The target was the nucleoid-associated protein AXE80_03660 from Wenyingzhuangia.

Target sequence: MFGDMSKMMSQLQDAKKNVEEAKLRLNDILIESNSGNGLINITITASKQVKKIDVNENLLSDKEALEDYLILALNEAITKADKIQEQEMAIAAKKGMDFGL

Starting nanobody, numbered sequentially along the chain: EVQLVESGGGLVQAGGSLRLFCAASGFTSKISWDAWLRQAPGKRREWVALISYEGTADYAKSVKDRFTISRDNAKNTVSLQMNSLKPEDTAIYFCAKIQIPNLGLQLSWGQGTQVTVSS

All structures and all shifts in binding described here came from computation, and none was measured.

The first step was Asp58Pro/Leu105Thr. In the starting nanobody, Asp58 in CDR2 lay against the target's Phe2, and Leu105 in CDR3 rested on its helical residues Ala15 and Lys16. The predicted effect was negative, so the starting design remained the baseline. The variant could not be placed reliably on the target, leaving no new contacts to inspect. Threonine offers less nonpolar surface than leucine, and proline restricts the backbone, so either mutation could have been responsible.

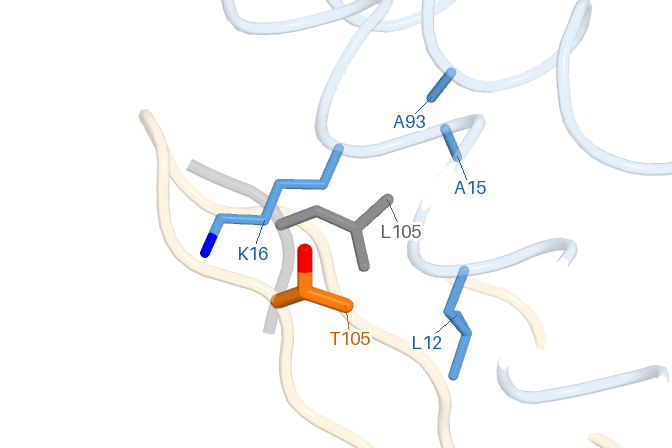
Leu105Thr beside target residues Leu12, Ala15, Lys16 and Ala93, with the old side chain in gray, the new one in orange and the target's residues in blue. Each close-up shows one of several predicted models, with close polar atoms joined by dashes; the description keeps to bonds found in a majority of the models.

Lys30Tyr/Trp33Tyr changed CDR1, where Lys30 only grazed the target's Glu86 and Trp33 lay across its Ala93, Lys94 and Met97. This pair underperformed in silico and was dropped. Again the binding geometry was uncertain. Tyrosine has a smaller ring system than tryptophan, and replacing Lys30 removed a positive charge near an acidic residue, but the two effects could not be separated.

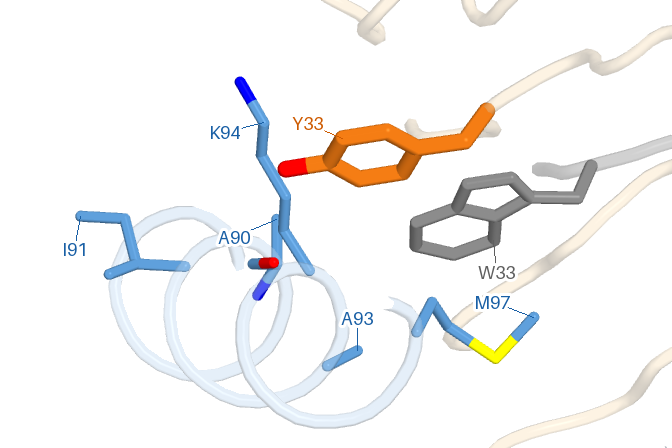
Trp33Tyr with target residues Ala90, Ile91, Ala93, Lys94 and Met97.

Next came Trp33Tyr/Tyr53Pro/Thr56Arg, which combined the same ring substitution with two mutations in CDR2. Tyr53 had made glancing contact with the target's Ala90 and Lys94, while Thr56 had no consistent partner. Predicted affinity was lower than for the baseline, which stayed in place. No dependable model of the complex emerged. A proline might have distorted CDR2, although nothing singled it out from its companions.

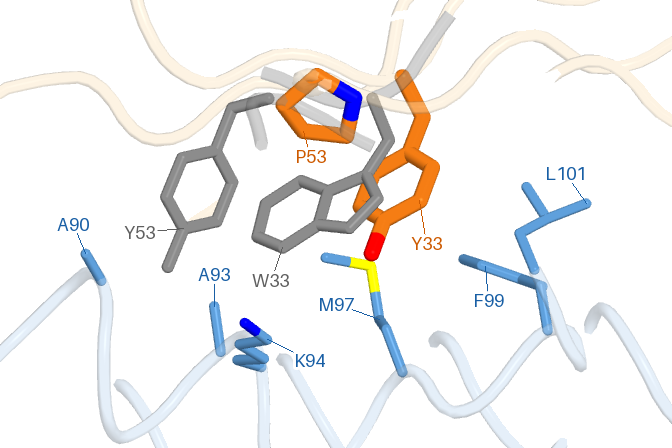
Trp33Tyr and Tyr53Pro shown with target residues including Ala90, Ala93, Lys94 and Met97.

Gly104Glu put a side chain on a CDR3 position that had just brushed the target's Val19. The mutation was predicted to be highly advantageous, and the variant became the baseline. The glutamate made no persistent contact with the target in this model, so direct contacts did not explain the gain. One possibility is that replacing a flexible glycine helped the loop hold its neighbours, Leu103 and Leu105, in a shape suited to binding.

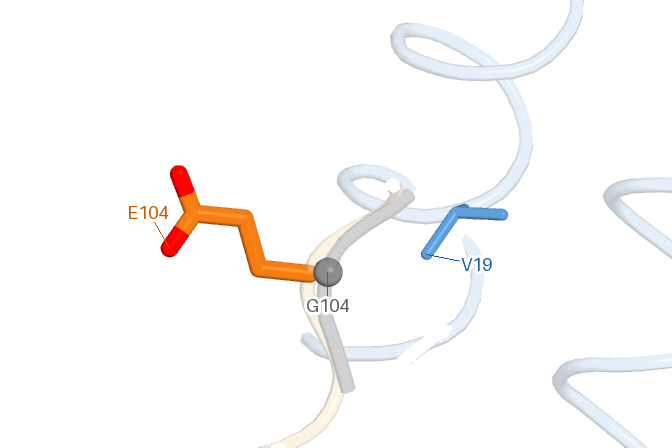
Gly104Glu near the target's Val19.

Tyr53Arg/Glu54Asp/Leu103Val was made on that background. In CDR2, Tyr53 now sat against the target's Ala90 and Glu54 formed a salt bridge with its Lys94; in CDR3, Leu103 nestled among the target's Lys23, Gln85 and Met89. The predicted effect was strongly negative, and none of the three was kept. With no trustworthy placement of the variant, the cause remained open. Valine is shorter than leucine and branches closer to the backbone, so it may have fallen short of those partners, but the CDR2 mutations could also have contributed.

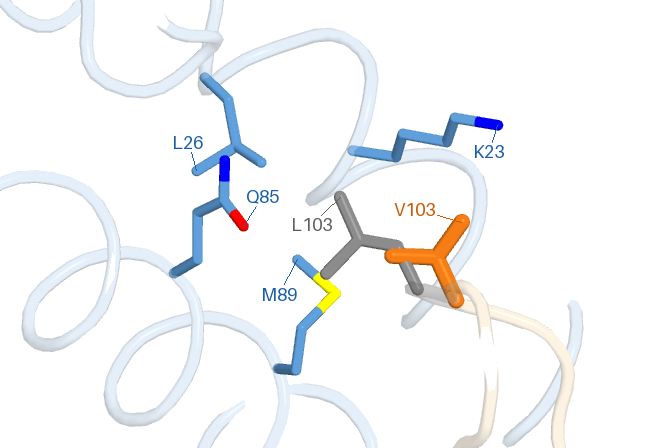
Leu103Val among target residues Lys23, Leu26, Gln85 and Met89.

The following step, Pro101Val/Leu107Val, lay wholly within CDR3. Pro101 had no regular contact with the target, and Leu107 scarcely reached the target's Leu12. The double mutant outperformed the baseline in silico and replaced it. Val101 still had no steady partner, but Val107 now packed against Leu12. Elsewhere, framework Trp47 gained a hydrogen bond to the target's Gln11, and binder residues Leu50 and Ile100 met the target's Met97 and Ala93, respectively, while Tyr53 left the target's Ala90. Such scattered changes suggested that the nanobody had settled a little differently, though neither valine could be credited alone.

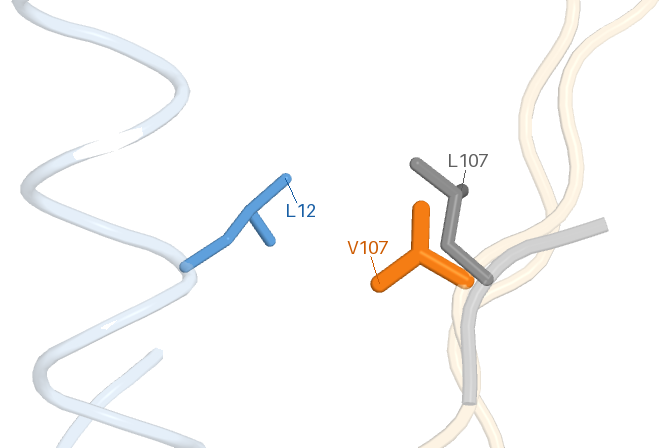
Leu107Val next to the target's Leu12.

Leu50Lys/Ile98Leu/Leu103Glu altered three aliphatic residues. Leu50 in CDR2 touched the target's Met97, Ile98 in CDR3 touched its Leu12 and Met97, and Leu103 occupied a patch formed by its Lys23, Leu26, Gln85 and Met89. The combination was predicted to be damaging and was set aside. Lys50 hydrogen-bonded to the backbone of Met97 and lay on the target's Leu101, while Leu98 exchanged Leu12 for the target's Phe99. Glu103 retained only Lys23 and Met89, without forming a salt bridge to the lysine. The cost of partly burying two charges may have outweighed the new hydrogen bond.

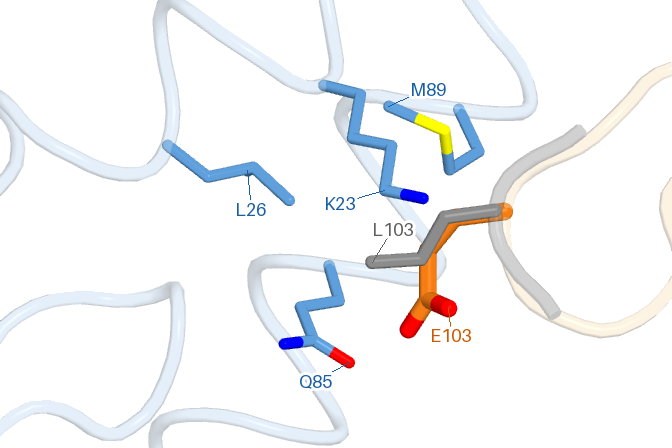
Leu103Glu with the target's Lys23, Leu26, Gln85 and Met89.

Ile31Val trimmed one carbon from a CDR1 side chain that lay against the target's Glu86, Met89 and Ala90. Predicted affinity was essentially unchanged, and the baseline kept its isoleucine. Valine preserved the contacts with Glu86 and Ala90 but no longer reached Met89. That contact apparently mattered little, perhaps because the binder's Ile100 and Leu103 also covered the methionine.

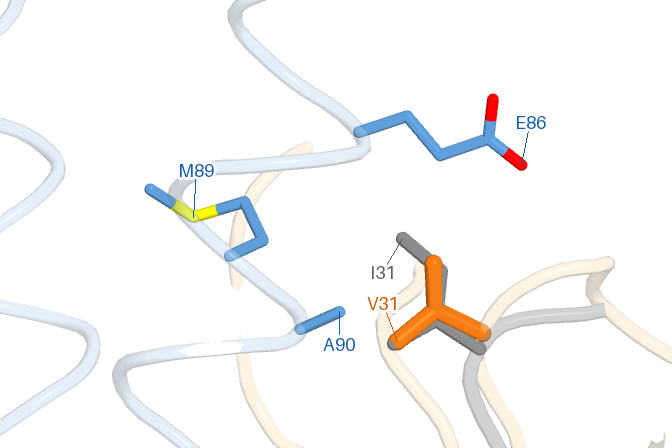
Ile31Val beside target residues Glu86, Met89 and Ala90.

Leu103Asp changed only the CDR3 residue lying among the target's Lys23, Leu26, Gln85 and Met89. Predicted affinity was much lower, so leucine stayed. Aspartate remained against Lys23 and made a hydrogen bond to Gln85, but it lost both hydrophobic partners, Leu26 and Met89. The binder's Leu50 also came away from the target's Met97, while its Tyr53 returned to the target's Ala90. Here the penalty belonged to a single mutation. Most likely a short, charged side chain could neither cover this largely nonpolar patch nor make up for the water it had to shed.

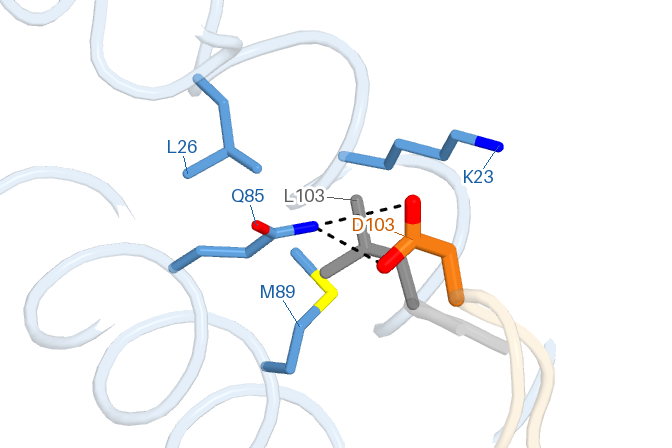
Leu103Asp amid the target's Lys23, Leu26, Gln85 and Met89.

Leu103Met then replaced the same leucine, in the same surroundings, with a longer, unbranched side chain. It was predicted to be tolerated, with no clear gain or loss, and was not carried forward. Methionine held on to the target's Lys23, Gln85 and Met89, though not Leu26. The binder's Arg44 picked up the target's Ser6, and its Ile31 lost the target's Glu86. Set beside the aspartate result, this suggested that nonpolar character and sufficient reach mattered more at position 103 than the exact shape of leucine.

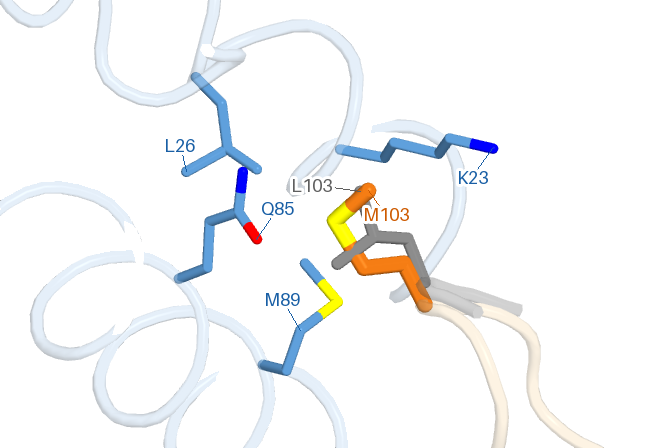
Leu103Met and the surrounding target residues Lys23, Leu26, Gln85 and Met89.

In Trp33Phe/Val107Ala, the residues replaced were the CDR1 tryptophan over the target's Ala93, Lys94 and Met97 and the CDR3 valine on its Leu12. The variant underperformed the baseline in silico and was discarded. Phe33 kept the tryptophan's partners, whereas Ala107 had no lasting contact. The binder's Leu50 lost Met97, and its Lys30 gained packing and a salt bridge with the target's Glu86. Alanine's failure to reach Leu12 was a plausible cause, although a cost from the smaller ring could not be excluded.

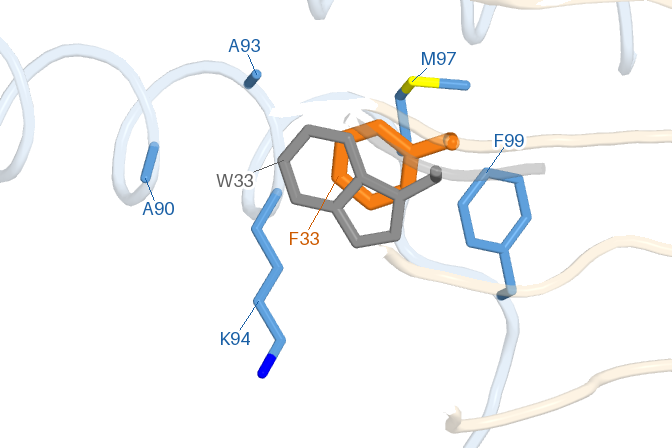
Trp33Phe with target residues Ala90, Ala93, Lys94, Met97 and Phe99.

Ile31Glu/Ile100Phe substituted two isoleucines: Ile31, on the target's Glu86, Met89 and Ala90, and Ile100 in CDR3, on its Val19, Met89 and Ala93. This step was predicted to be severely damaging, and the baseline stood. Glu31 lost the packing and brought its negative charge close to that of Glu86. Phe100 kept the same partners, but other contacts shifted. Binder residues Trp33, Leu37 and Trp47 lost the target's Lys94, Met8 and Leu101, respectively, and Glu104 approached the target's Glu20. New contacts from the binder's Leu103 backbone and Leu105 did not compensate. Charge repulsion and the bulk of the phenyl ring may both have disturbed the fit.

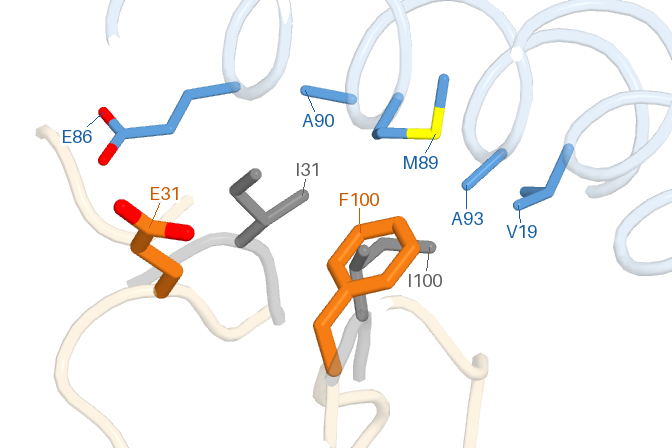
Ile100Phe and Ile31Glu with target residues Val19, Glu86, Met89, Ala90 and Ala93.

Leu50Ile moved the branch point of the CDR2 side chain that touched the target's Met97. The predicted effect was about neutral, and Leu50 was retained. Isoleucine leaned on the target's Phe99 instead, and the hydrogen bond from binder Trp47 to target Gln11 disappeared. One hydrophobic contact seemed to substitute for another, and that hydrogen bond did not appear decisive.

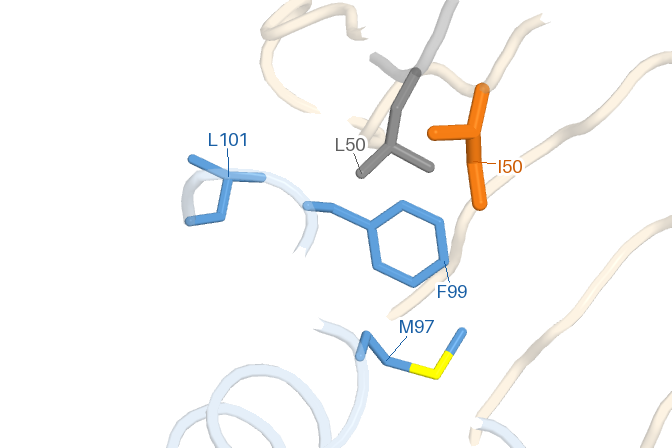
Leu50Ile near the target's Met97, Phe99 and Leu101.

Trp33Tyr/Glu104Gly paired the CDR1 tyrosine with a return to glycine in CDR3. Trp33 still covered the target's Ala93, Lys94 and Met97, while Glu104 only skimmed its Val19 and Lys23. Predicted affinity came out lower, leaving the baseline as it was. Tyr33 packed against Met97 and hydrogen-bonded to the backbone of Lys94, and Gly104 had only a marginal contact with Val19. Since Gly104Glu alone had brought a large predicted gain, reversing it was the likelier source of the loss.

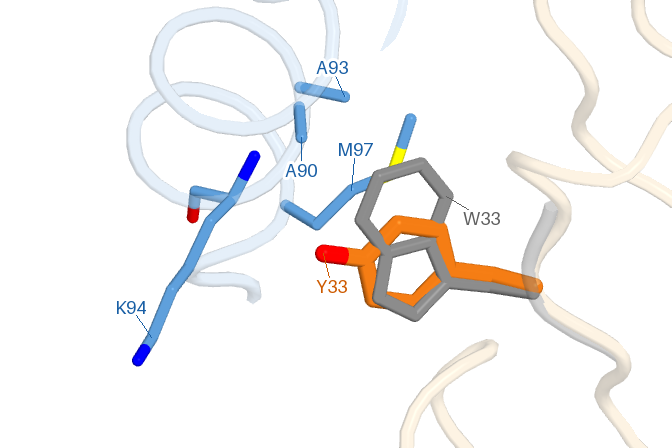
Trp33Tyr beside the target's Ala90, Ala93, Lys94 and Met97.

Trp33Tyr/Glu54Asp/Asp58Lys replaced the same tryptophan along with two acidic residues in CDR2. By this point Glu54 made only faint contact with the target's Lys94, and Asp58 rested on its Leu101. The predicted effect was positive, and all three mutations entered the baseline. Tyr33 lay on the target's Ala93 and Met97, Asp54 had no stable partner, and Lys58 stayed against Leu101. The binder's Leu105 gained Met97, while its Ile31 lost the target's Glu86. These contacts did not clearly explain the improvement. Lysine's long aliphatic stem may have suited Leu101, and its charge the target's nearby Asp98, but no variant isolated it. The result did show that Tyr33, previously seen only in losing combinations, was compatible with a better design.

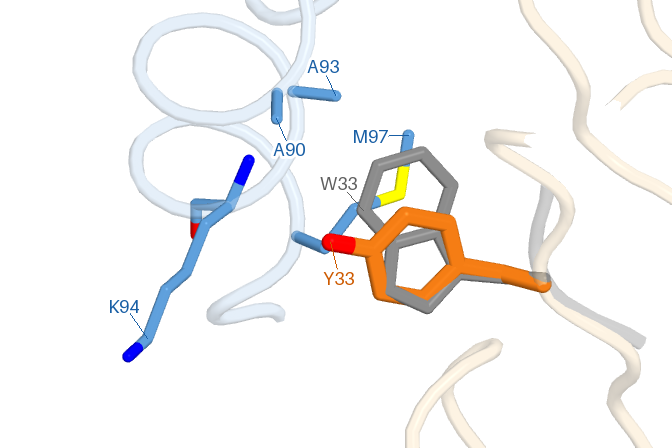
Trp33Tyr shown with target residues Ala90, Ala93, Lys94 and Met97.

Ile31Leu/Tyr59His/Leu103Arg made one mutation in each CDR. Ile31 sat on the target's Met89 and Ala90, Tyr59 lightly brushed its Leu101, and Leu103 remained among its Lys23, Leu26, Gln85 and Met89. In silico the variant underperformed by a wide margin, and it was not adopted. Leu31 kept only Ala90, and His59 was as peripheral as the tyrosine had been. Arg103 lay along Lys23 and Met89 and hydrogen-bonded to Gln85, but lost Leu26. A new salt bridge between binder Lys58 and target Asp98 did not rescue the design. Placing a positive charge on a nonpolar patch beside a lysine was probably costly, though the other mutations may have shared the blame.

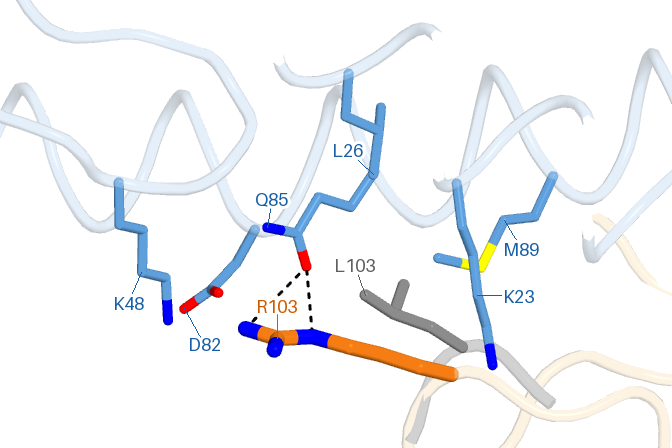
Leu103Arg with target residues Lys23, Leu26, Lys48, Asp82, Gln85 and Met89.

The best design overall carried Trp33Tyr/Glu54Asp/Asp58Lys/Pro101Val/Gly104Glu/Leu107Val. Its predicted affinity was far higher than that of the starting nanobody, and its interface was modelled with confidence.

Its sequence was: EVQLVESGGGLVQAGGSLRLFCAASGFTSKISYDAWLRQAPGKRREWVALISYDGTAKYAKSVKDRFTISRDNAKNTVSLQMNSLKPEDTAIYFCAKIQIVNLELQVSWGQGTQVTVSS

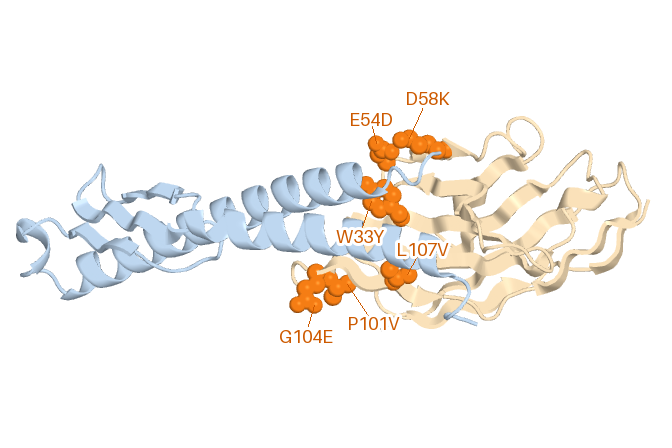
The whole final complex, with the target in pale blue, the binder in pale orange and the side chains that differ from the start as orange spheres.

Taken together, the predictions favored a mostly hydrophobic binding surface, with CDR3 supplying much of it. Binder position 103 called for leucine or methionine against the target's Lys23, Gln85 and Met89. The aliphatic binder residues Ile98, Ile100, Leu105 and Val107 covered target helix surfaces that included Leu12, Val19, Ala93 and Met97. The framework contributed too: Leu37, Arg45, Trp47 and Trp109 gathered around the target's Met8, although none was varied. At binder position 104, glutamate was strongly preferred to glycine. It formed a salt bridge with the target's Lys23 in the final model, but its benefit had appeared before that contact did.

In the other CDRs, the predictions favored isoleucine or valine at 31 against the target's Ala90, and leucine or isoleucine at 50 near its Met97 and Phe99. An aromatic ring, the only kind of side chain tried at 33, covered the target's Ala93 and Met97. Tyrosine there was favored in the company of Asp54 and Lys58. The clearest thing to avoid was charge at 103, even when it brought a hydrogen bond. With less certainty, because they came in combinations, the predictions also argued against an acid at 31 facing the target's Glu86, a bulky ring at 100, proline in CDR2, and shrinking the CDR3 contacts to Val103, Thr105 or Ala107.